Researcher: The target is the HTH-type transcriptional repressor KstR2 C-terminal domain-containing protein from Nocardiopsaceae. The site spans several helices and adjoining loops.

Target: MTADLSPDDLRTTDSVLDCAARLFAEHGPRSLALPTLTHRIAEESGADHHTLSRAFPTRWDLARAVVLRAVRERVESLLAADRPWAPAAERVCAFVRHHVLISWKHRSALELARVLLPSLRAADPERYREIALLHRDYRDHVRAIIEDGVREGVFHVDSVELATRSVLSTCDSLEWYEPDDDLRLDDLAGVYADLVLHHQLGHPR

Starting antibody Fv: VH: DVQLQESGPSLVKPSQTLSLTCSVTGDVNQYTRSSWIRKFPGNRLEYMGYVDFRGVKNYNPSLKSRISITRDTSKNQYYLDLNSVTTEDTATYYCANNTYNYWGQGTLVTVSA VL: DIVLTQSPATLSVTPGNSVSLSCRASQSGDGYEHWYQQKSHESPRLLIKASPYAMSGIPSRFSGSGSGTDFTLSINSVETEDFGMYFCQQATDDWSTFGGGTKLEIK

Predicted complex (target, then binder):
């Protein structure tokens, strides 16, 4: 969807994509026919059925839109939260908090991305490249934060590249987390920040 | 690592527009903010302003509407335009990245009739 | 607007002696204080990012301290390569400002 939509169109688009993400998560990306998906989305979001059919001619168009929104928002959230003039330790804490929160918000869409990407590479190389570039932008920014911390003398790692992969792997570990736990998401982010800073990035206590 | 390089005229006449380019190479991140800073004779530094990756701009009030900072992400370049210059705008002009770890080498611009 | 006042304007020192350079902010804020060295014909070099953290590769004789409105750059046992200008800077989300500078020169 383009940025030229009116505020009502943007709000309707978000409602449509939220509904689609939930339906894909509940039923899998292949189990419902597109007319059934479109009908249910129209009912739940209030969007016009003909507009939905025109915007998303295939289920893959809809799935790609769900994934692109989530991935783009994750990049934009990190960039909005980062304060490059701050100490690197504080930047990492901010990153971990935002990464955990935004990844939880879009967990269905990000899981759909994991399932979809191999098929997308083969079927629609242009859309695959768009998603791949956003993931690269995100990883590159995280690497830049870690590299800045090494330059600042606050992080001590053998390889910035490997440290970046380790940090992201740790922060992506949300599969076990359940909403009803006494452990709130914000508390989990704090635990991950502590692990990342002191055990993966070598920041002294 | 990132490298920044300022380029532009070294001499500008009063009342004209000073135009400078900052070229960024190396590990370029399109999401960076770039700042312009100048150093006057007498070694005083002045923060002039910035443009960020969203196109949001913030300028030193003392420069009022004379200043414009823009960018071209396809070229990894940032531009400074300073209108209606006077001899008091004679300075060495620097571009710097948003962590302030990387500065250009600086370019001296003299404003003289 | 935050004003940074550096003192003294000029500091004359014999190599081997220790010095302290002062930077005072007109008000406390949520910004970060940085220190720079600038030698003749060079661009500023970041020494201390978000005081007290020294950049990697900066000699251990340089240290930053202070909080609130009062910040200090200390140089223990000044070497001949240390002479030049020193600037403090406060950087915030929306803005940045510099102190007037301290010239460190040989006595």
């Amino acid at each position: 969807m383009t940025a030229d939509l009116s505020p009502d169109d943007l709000r309707t688009t978000d409602s449509v994509l939220d509904c689609a993400a939930r339906l894909f998560a509940e039923h899998g990306p292949r189990s419902l026919a597109l007319p059934t998906l479109t009908h249910r989305i129209a009912e739940e979001s209030g969007a016009d059925h003909h507009t939905l059919s025109r915007a998303f001619p295939t289920r893959w168009d809809l799935a790609r839109a769900v994934v692109l929104r989530a991935v783009r928002e994750r990049v934009e959230s990190l960039l909005a939260a980062d304060r490059p003039w701050a100490p690197a330790a504080e930047r990492v804490c901010a990153f971990v908090r935002h990464h955990v929160l935004i990844s939880w918000k879009h967990r269905s869409a990000l899981e759909l991305a994991r399932v979809l990407l191999p098929s997308l590479r083969a079927a629609d190389p242009e859309r695959y490249r768009e998603i791949a570039l956003l993931h690269r932008d995100y990883r590159d920014h995280v690497r830049a934060i870690i590299e800045d911390g090494v330059r600042e003398g606050v992080f001590h790692v053998d390889s910035v590249e490997l440290a970046t992969r380790s940090v992201l792997s740790t922060c992506d570990s949300l599969e076990w987390y359940e909403p009803d736990d006494d452990l709130r998401l914000d508390d989990l982010a704090g635990v991950y920040a502590d692990l990342v800073l002191h055990h993966q990035l070598g920041h002294p206590r | 690592d990132v490298q920044l390089q300022e380029s532009g005229p070294s001499l500008v006449k009063p009342s004209q527009t000073l135009s400078l380019t900052c070229s960024v190479t190396g590990d370029v991140n399109q999401y960076t903010r770039s700042s312009w800073i100048r150093k006057f004779p007498g070694n005083r530094l002045e923060y002039m302003g910035y443009v960020d990756f969203r196109g949001v701009k913030n300028y030193n009030p003392s420069l009022k509407s004379r200043i414009s900072i823009t960018r071209d992400t396809s070229k990894n370049q940032y531009y400074l335009d300073l209108n209606s210059v006077t001899t008091e705008d004679t300075a060495t002009y620097y571009c710097a990245n948003n962590t302030y770890n990387y500065w250009g080498q600086g370019t001296l611009v003299t404003v003289s009739a | 607007d935050i004003v940074l006042t550096q003192s003294p304007a000029t500091l004359s020192v014999t190599p081997g002696n220790s010095v302290s350079l002062s930077c005072r902010a007109s008000q406390s804020g949520d910004g970060y204080e940085h220190w720079y060295q600038q030698k003749s014909h060079e661009s500023p070099r970041l020494l201390i990012k978000a005081s007290p953290y020294a950049m990697s590769g900066i000699p251990s004789r340089f240290s930053g301290s202070g909080s609130g409105t009062d910040f200090t750059l200390s140089i223990n046992s000044v070497e001949t390569e240390d002479f030049g200008m020193y600037f403090c800077q406060q950087a915030t989300d929306d803005w940045s400002t510099f102190g007037g500078g301290t010239k460190l020169e040989i006595k």

Modeller: The structures are computed, not measured, so every binding effect is a prediction. Numbering is sequential along each chain, and residues without a heavy-chain or light-chain label are the target's.

Researcher: Do heavy-chain N101R and light-chain D93Y leave binding better or worse than at the start?

Modeller: Worse, by prediction. The CDR-L3 tyrosine still touches Trp85 but loses aspartate's salt bridge to Arg83, while the CDR-H3 arginine brings positive charge beside Arg151. Either could hurt. The starting design remains the running best.

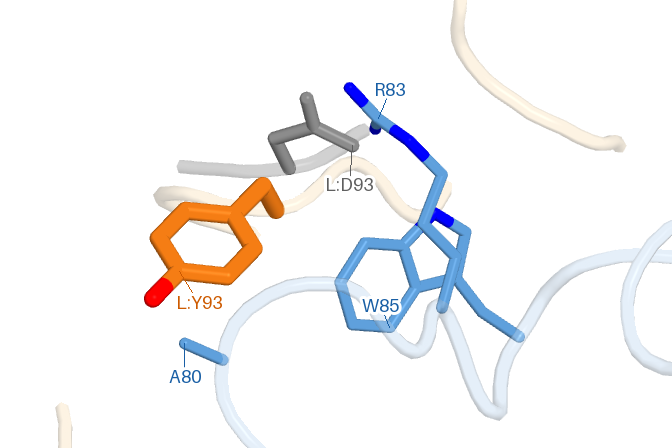
Light-chain D93Y near target Arg83 and Trp85, with the old side chain gray, the new orange and target residues blue. These views use one predicted model apiece and draw its polar contacts as dashes; a bond that most other predictions lack is treated as absent in the text.

Researcher: True or false: heavy-chain Y102F with light-chain Y32W, Y53P and M55F would outperform the running best.

Modeller: False, it is predicted to underperform. The CDR-L1 tryptophan keeps tyrosine's contacts, but CDR-H3 loses its hydrogen bond to Arg151, and the substituted CDR-L2 positions let go of Pro87 and Arg151. Those losses may explain it.

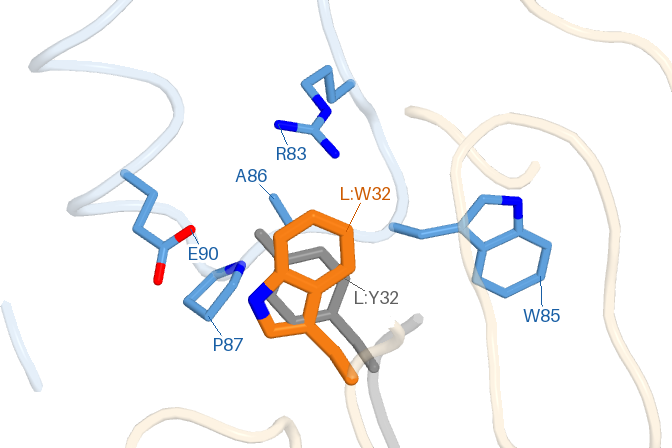
Light-chain Y32W near target Trp85, Pro87 and Glu90.

Researcher: Do heavy-chain Q30R and Y31E reduce the hold on the target?

Modeller: No, the predicted hold becomes firmer. In CDR-H1, arginine trades glutamine's hydrogen bond to Asp137 for one to the Ala144 backbone, plus salt bridges to Glu147 and Asp148. Glutamate gives up tyrosine's contacts with Val75, Leu79 and Asp137. Charge pairing with this acidic helix plausibly outweighs that loss. Both substitutions carry forward.

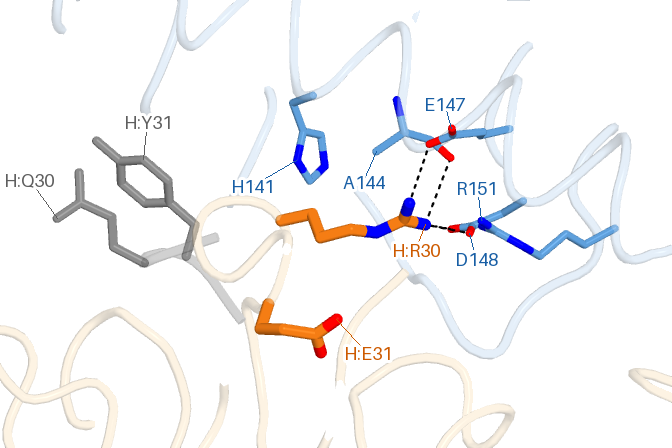
Heavy-chain Q30R and Y31E with target Ala144, Glu147 and Asp148.

Researcher: Any binding benefit from heavy-chain N98D with light-chain Y32V, T92I and D93E?

Modeller: None, they are a large predicted liability. The candidate has no reliable placement, so I can only infer why. In the running best, heavy-chain Asn98 rests on Pro84, and light-chain Tyr32 lies along that same loop, hydrogen-bonding to Arg83 and Glu90. Valine's side chain can make neither bond.

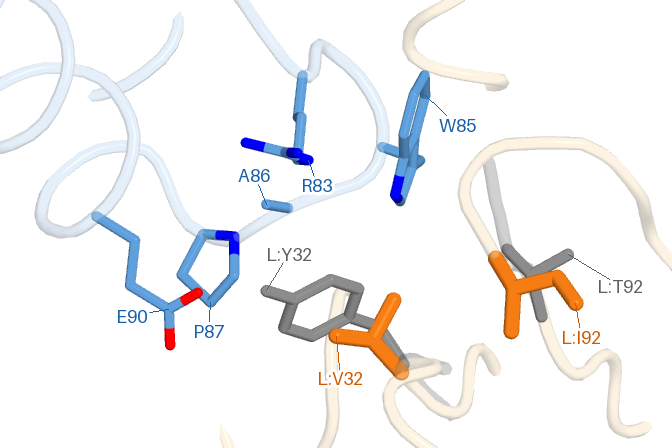
Light-chain Y32V and T92I near target Arg83, Trp85 and Glu90.

Researcher: Does heavy-chain T99K with light-chain Y32V, K49V and A50M make the binder less effective?

Modeller: Yes, far less effective in the prediction, and its position is uncertain. Besides removing the tyrosine, it removes light-chain Lys49, a framework residue that pairs with Glu152 and hydrogen-bonds to the Pro84 and Ala86 backbones. The other substitutions add bulk that might crowd Pro84 and Pro87.

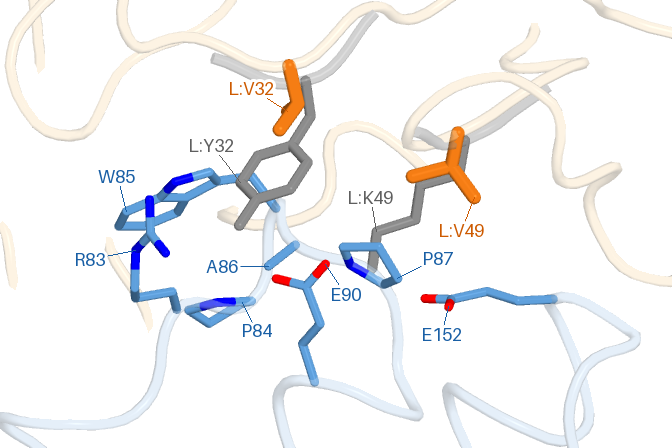
Light-chain Y32V and K49V with target Trp85, Glu90 and Glu152.

Researcher: Are light-chain Y32M, A50V, Y53I and D93Y likely to hurt the interaction?

Modeller: Yes, the expected harm is large, with no dependable bound structure. The first three replace residues touching Pro87, and the last removes Arg83's acidic partner, so the fit around that loop probably suffers.

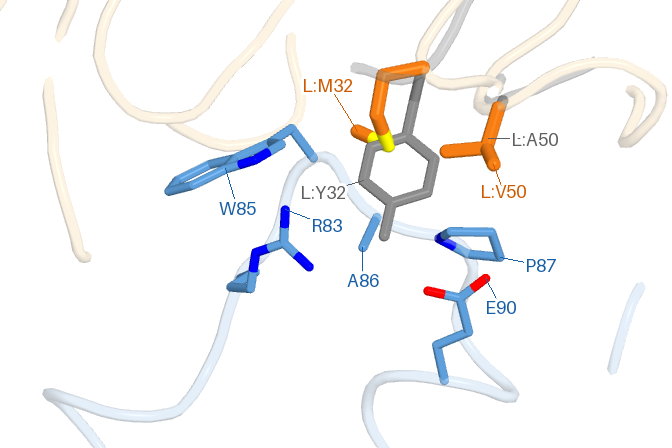
Light-chain Y32M and A50V with target Trp85, Pro87 and Glu90.

Researcher: Is binding better or worse with heavy-chain R33G and N98A plus light-chain Y32D and S56F?

Modeller: Far worse, as modelled, and the new contacts cannot be trusted. The heavy-chain substitutions trim side chains that met Trp85 and Pro84. Aspartate could repel Glu90, and phenylalanine may be too large where the CDR-L2 serine met Arg151.

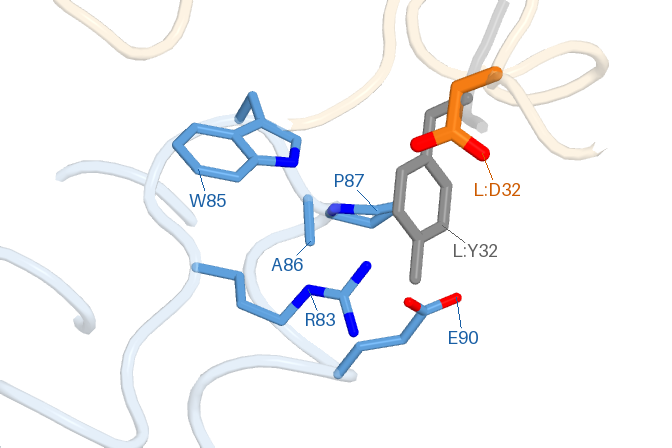
Light-chain Y32D near target Arg83 and Glu90.

Researcher: True or false: heavy-chain D27K and F53L with light-chain Y32F and A50G would beat the running best.

Modeller: False, predicted binding is weaker. The CDR-H1 lysine gains a salt bridge to Glu147, but heavy-chain Arg30 loses its own. The CDR-H2 leucine misses Leu79 and Ala80, and glycine only grazes Pro87. Lacking a hydroxyl, light-chain Phe32 drops the hydrogen bonds to Arg83 and Glu90.

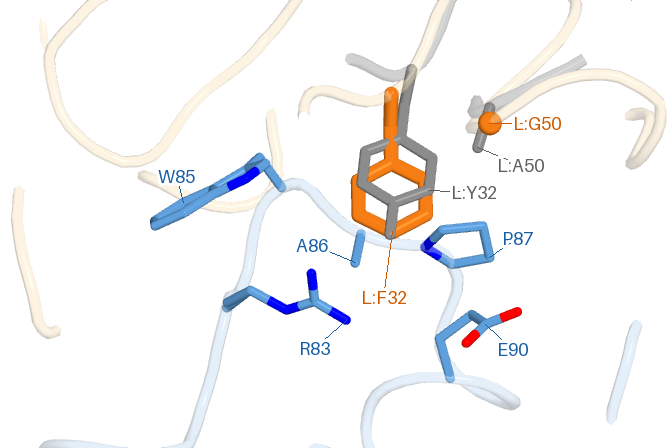
Light-chain Y32F and A50G near target Arg83, Pro87 and Glu90.

Researcher: Do heavy-chain E31L and R33I loosen the hold?

Modeller: Yes, the computed hold is reduced. Leucine restores CDR-H1 packing against Val75, Leu79 and Asp137, but isoleucine loses arginine's contact with Trp85. Heavy-chain Arg30 also exchanges its Glu147 and Asp148 salt bridges for one with Asp137. The new packing apparently does not compensate.

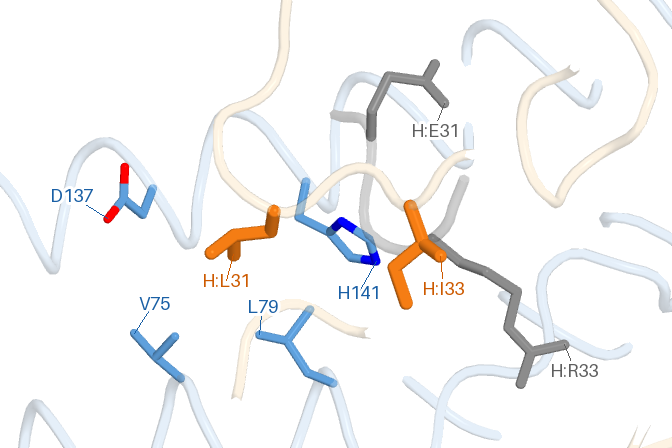
Heavy-chain E31L and R33I with target Val75, Leu79 and Asp137.

Researcher: Any benefit from heavy-chain R54L and Y102T with light-chain A50L and S56P?

Modeller: None, predicted binding falls sharply, without a credible docked arrangement. Heavy-chain Tyr102 and the backbone of light-chain Ser56 both hydrogen-bond to Arg151 in the running best. Threonine may be too short and proline too restrictive to preserve that, while leucine may crowd Pro87.

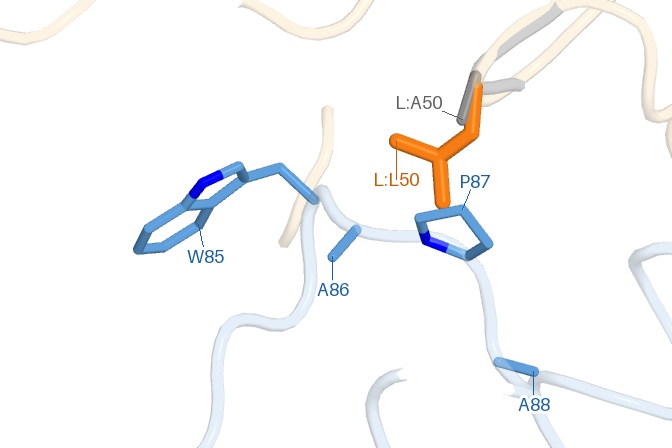
Light-chain A50L with target Ala86, Pro87 and Ala88.

Researcher: Do heavy-chain Y102F and light-chain Y32M render the binder less effective?

Modeller: Yes, much less effective by prediction, with its placement unresolved. Both remove hydroxyls, from tyrosines that hydrogen-bond to Arg151 and to Arg83 and Glu90 respectively. Methionine also lacks the flat ring that covers the target loop. Their effects cannot be separated.

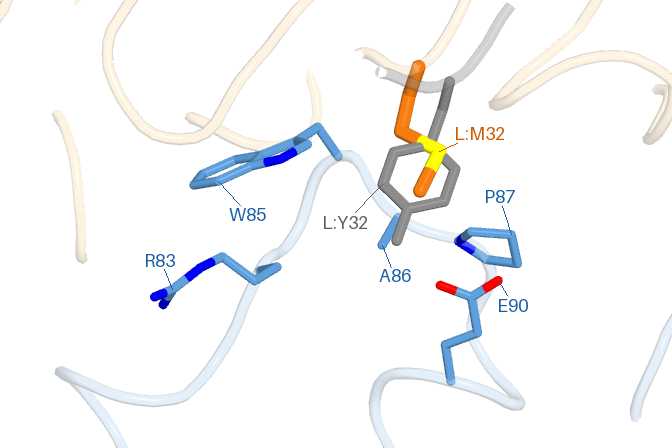
Light-chain Y32M near target Arg83, Trp85 and Glu90.

Researcher: Is heavy-chain F53V with light-chain D30N, Y32V and Y53A likely to hurt?

Modeller: Yes, it is expected to hurt greatly. Light-chain Val32 reaches only Trp85, light-chain Ala53 loses Pro87 and Val154, and heavy-chain Val53 scarcely meets Leu79. These smaller side chains seem unable to cover what the rings did.

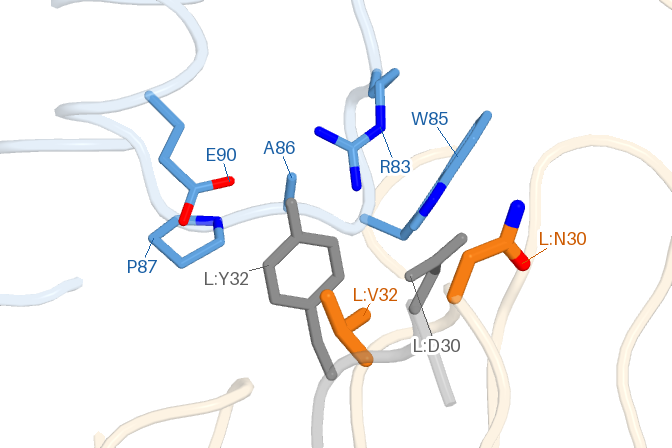
Light-chain Y32V and D30N near target Arg83, Trp85 and Pro87.

Researcher: Do heavy-chain T32F, N98W and T99F with light-chain D93I leave binding better or worse?

Modeller: Far worse, in the prediction, and no trustworthy complex emerges. Large rings replace compact residues against Leu79 and Pro84, which suggests overcrowding. Isoleucine also cannot keep the salt bridge to Arg83.

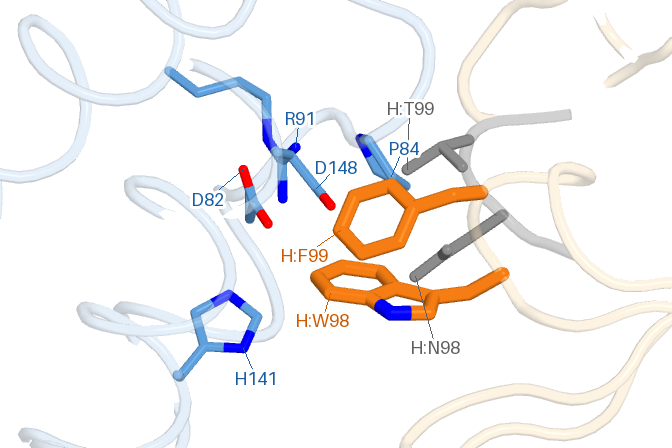
Heavy-chain T99F and N98W near target Asp82, Pro84 and Arg91.

Researcher: True or false: heavy-chain R30N and Y100L with light-chain A50Y and Y53L would outperform the running best.

Modeller: False, it is predicted to fall far short, and its geometry is uncertain. Asparagine lacks the charge that paired with Glu147 and Asp148, CDR-H3 loses a ring against Trp85, and both CDR-L2 substitutions reshape the surface facing Pro87. Any could contribute.

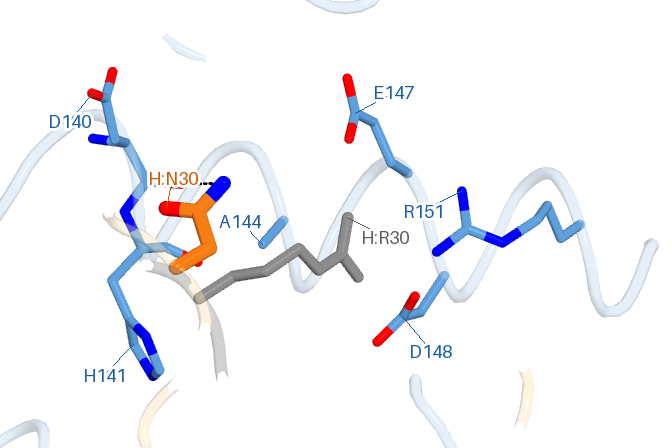
Heavy-chain R30N near target Ala144, Glu147 and Asp148.

Researcher: Do heavy-chain E31L, T32H and T99S with light-chain T92N reduce the hold?

Modeller: No, the modelled hold is firmer, and all four carry forward. Where glutamate made no lasting contact, leucine nestles against Val75, Leu79, Asp137 and His141, plausibly suiting this partly hydrophobic patch. Histidine loses threonine's contact with Leu79, serine keeps Pro84, and the CDR-L3 position still only brushes Trp85. Heavy-chain E31L also appeared in a weaker candidate alongside R33I, so its companions evidently matter.

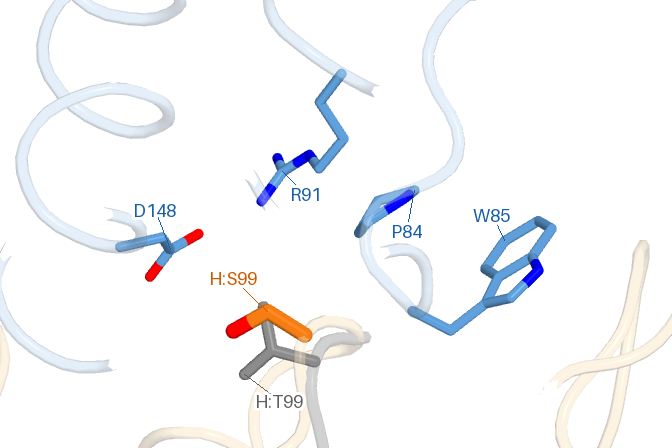
Heavy-chain T99S near target Pro84 and Trp85.

Researcher: Any binding benefit from heavy-chain Y100K and Y102W?

Modeller: None, they are a major predicted liability. In CDR-H3, lysine replaces a ring against Trp85 with a positive charge near Arg91, probably causing repulsion, and tryptophan loses the Arg151 contact. The binder also shifts on the target.

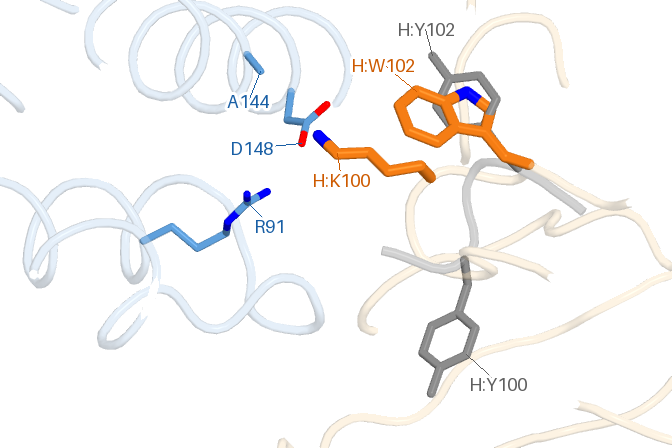
Heavy-chain Y100K and Y102W with target Arg91, Ala144 and Asp148.

Researcher: Which design is best overall?

Modeller: The one carrying heavy-chain Q30R, Y31L, T32H and T99S with light-chain T92N. It has a confidently modelled interface and is predicted to bind far better than the start.

Final sequence: VH: DVQLQESGPSLVKPSQTLSLTCSVTGDVNRLHRSSWIRKFPGNRLEYMGYVDFRGVKNYNPSLKSRISITRDTSKNQYYLDLNSVTTEDTATYYCANNSYNYWGQGTLVTVSA VL: DIVLTQSPATLSVTPGNSVSLSCRASQSGDGYEHWYQQKSHESPRLLIKASPYAMSGIPSRFSGSGSGTDFTLSINSVETEDFGMYFCQQANDDWSTFGGGTKLEIK

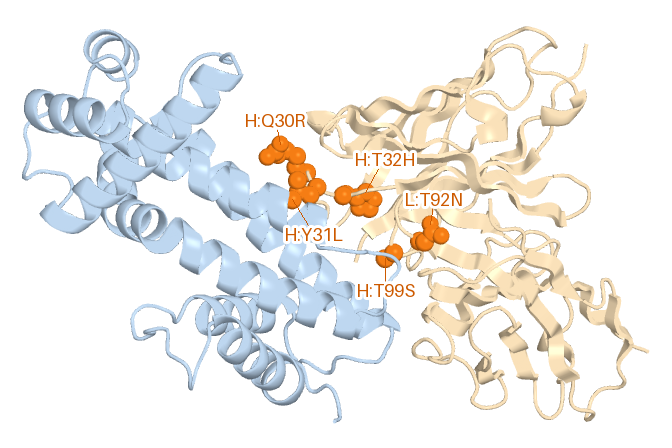
The final complex, with the target pale blue, the binder pale orange and side chains that differ from the start as orange spheres.

Researcher: What does this target want from a binder?

Modeller: The predictions favor a close fit around the loop from Arg83 to Pro87. That means tyrosine at light-chain 32, with its ring on the loop and hydrogen bonds to Arg83 and Glu90, and heavy-chain Tyr100 against Trp85. Compact residues suit heavy-chain 98 and 99 and light-chain 50, while light-chain Lys49 supplies a positive partner for Glu152.

On the helices, they favor heavy-chain Arg30 near acidic residues, Asp137 in the final design, hydrophobic heavy-chain Leu31 and Phe53 around Leu79, and heavy-chain Tyr102 against Arg151.

They disfavor stripping rings from the loop contacts, adding bulk against Pro84 or Pro87, and adding positive charge beside Arg91 or Arg151 without an acidic partner. Every candidate combines substitutions, so each preference for a single position is an inference.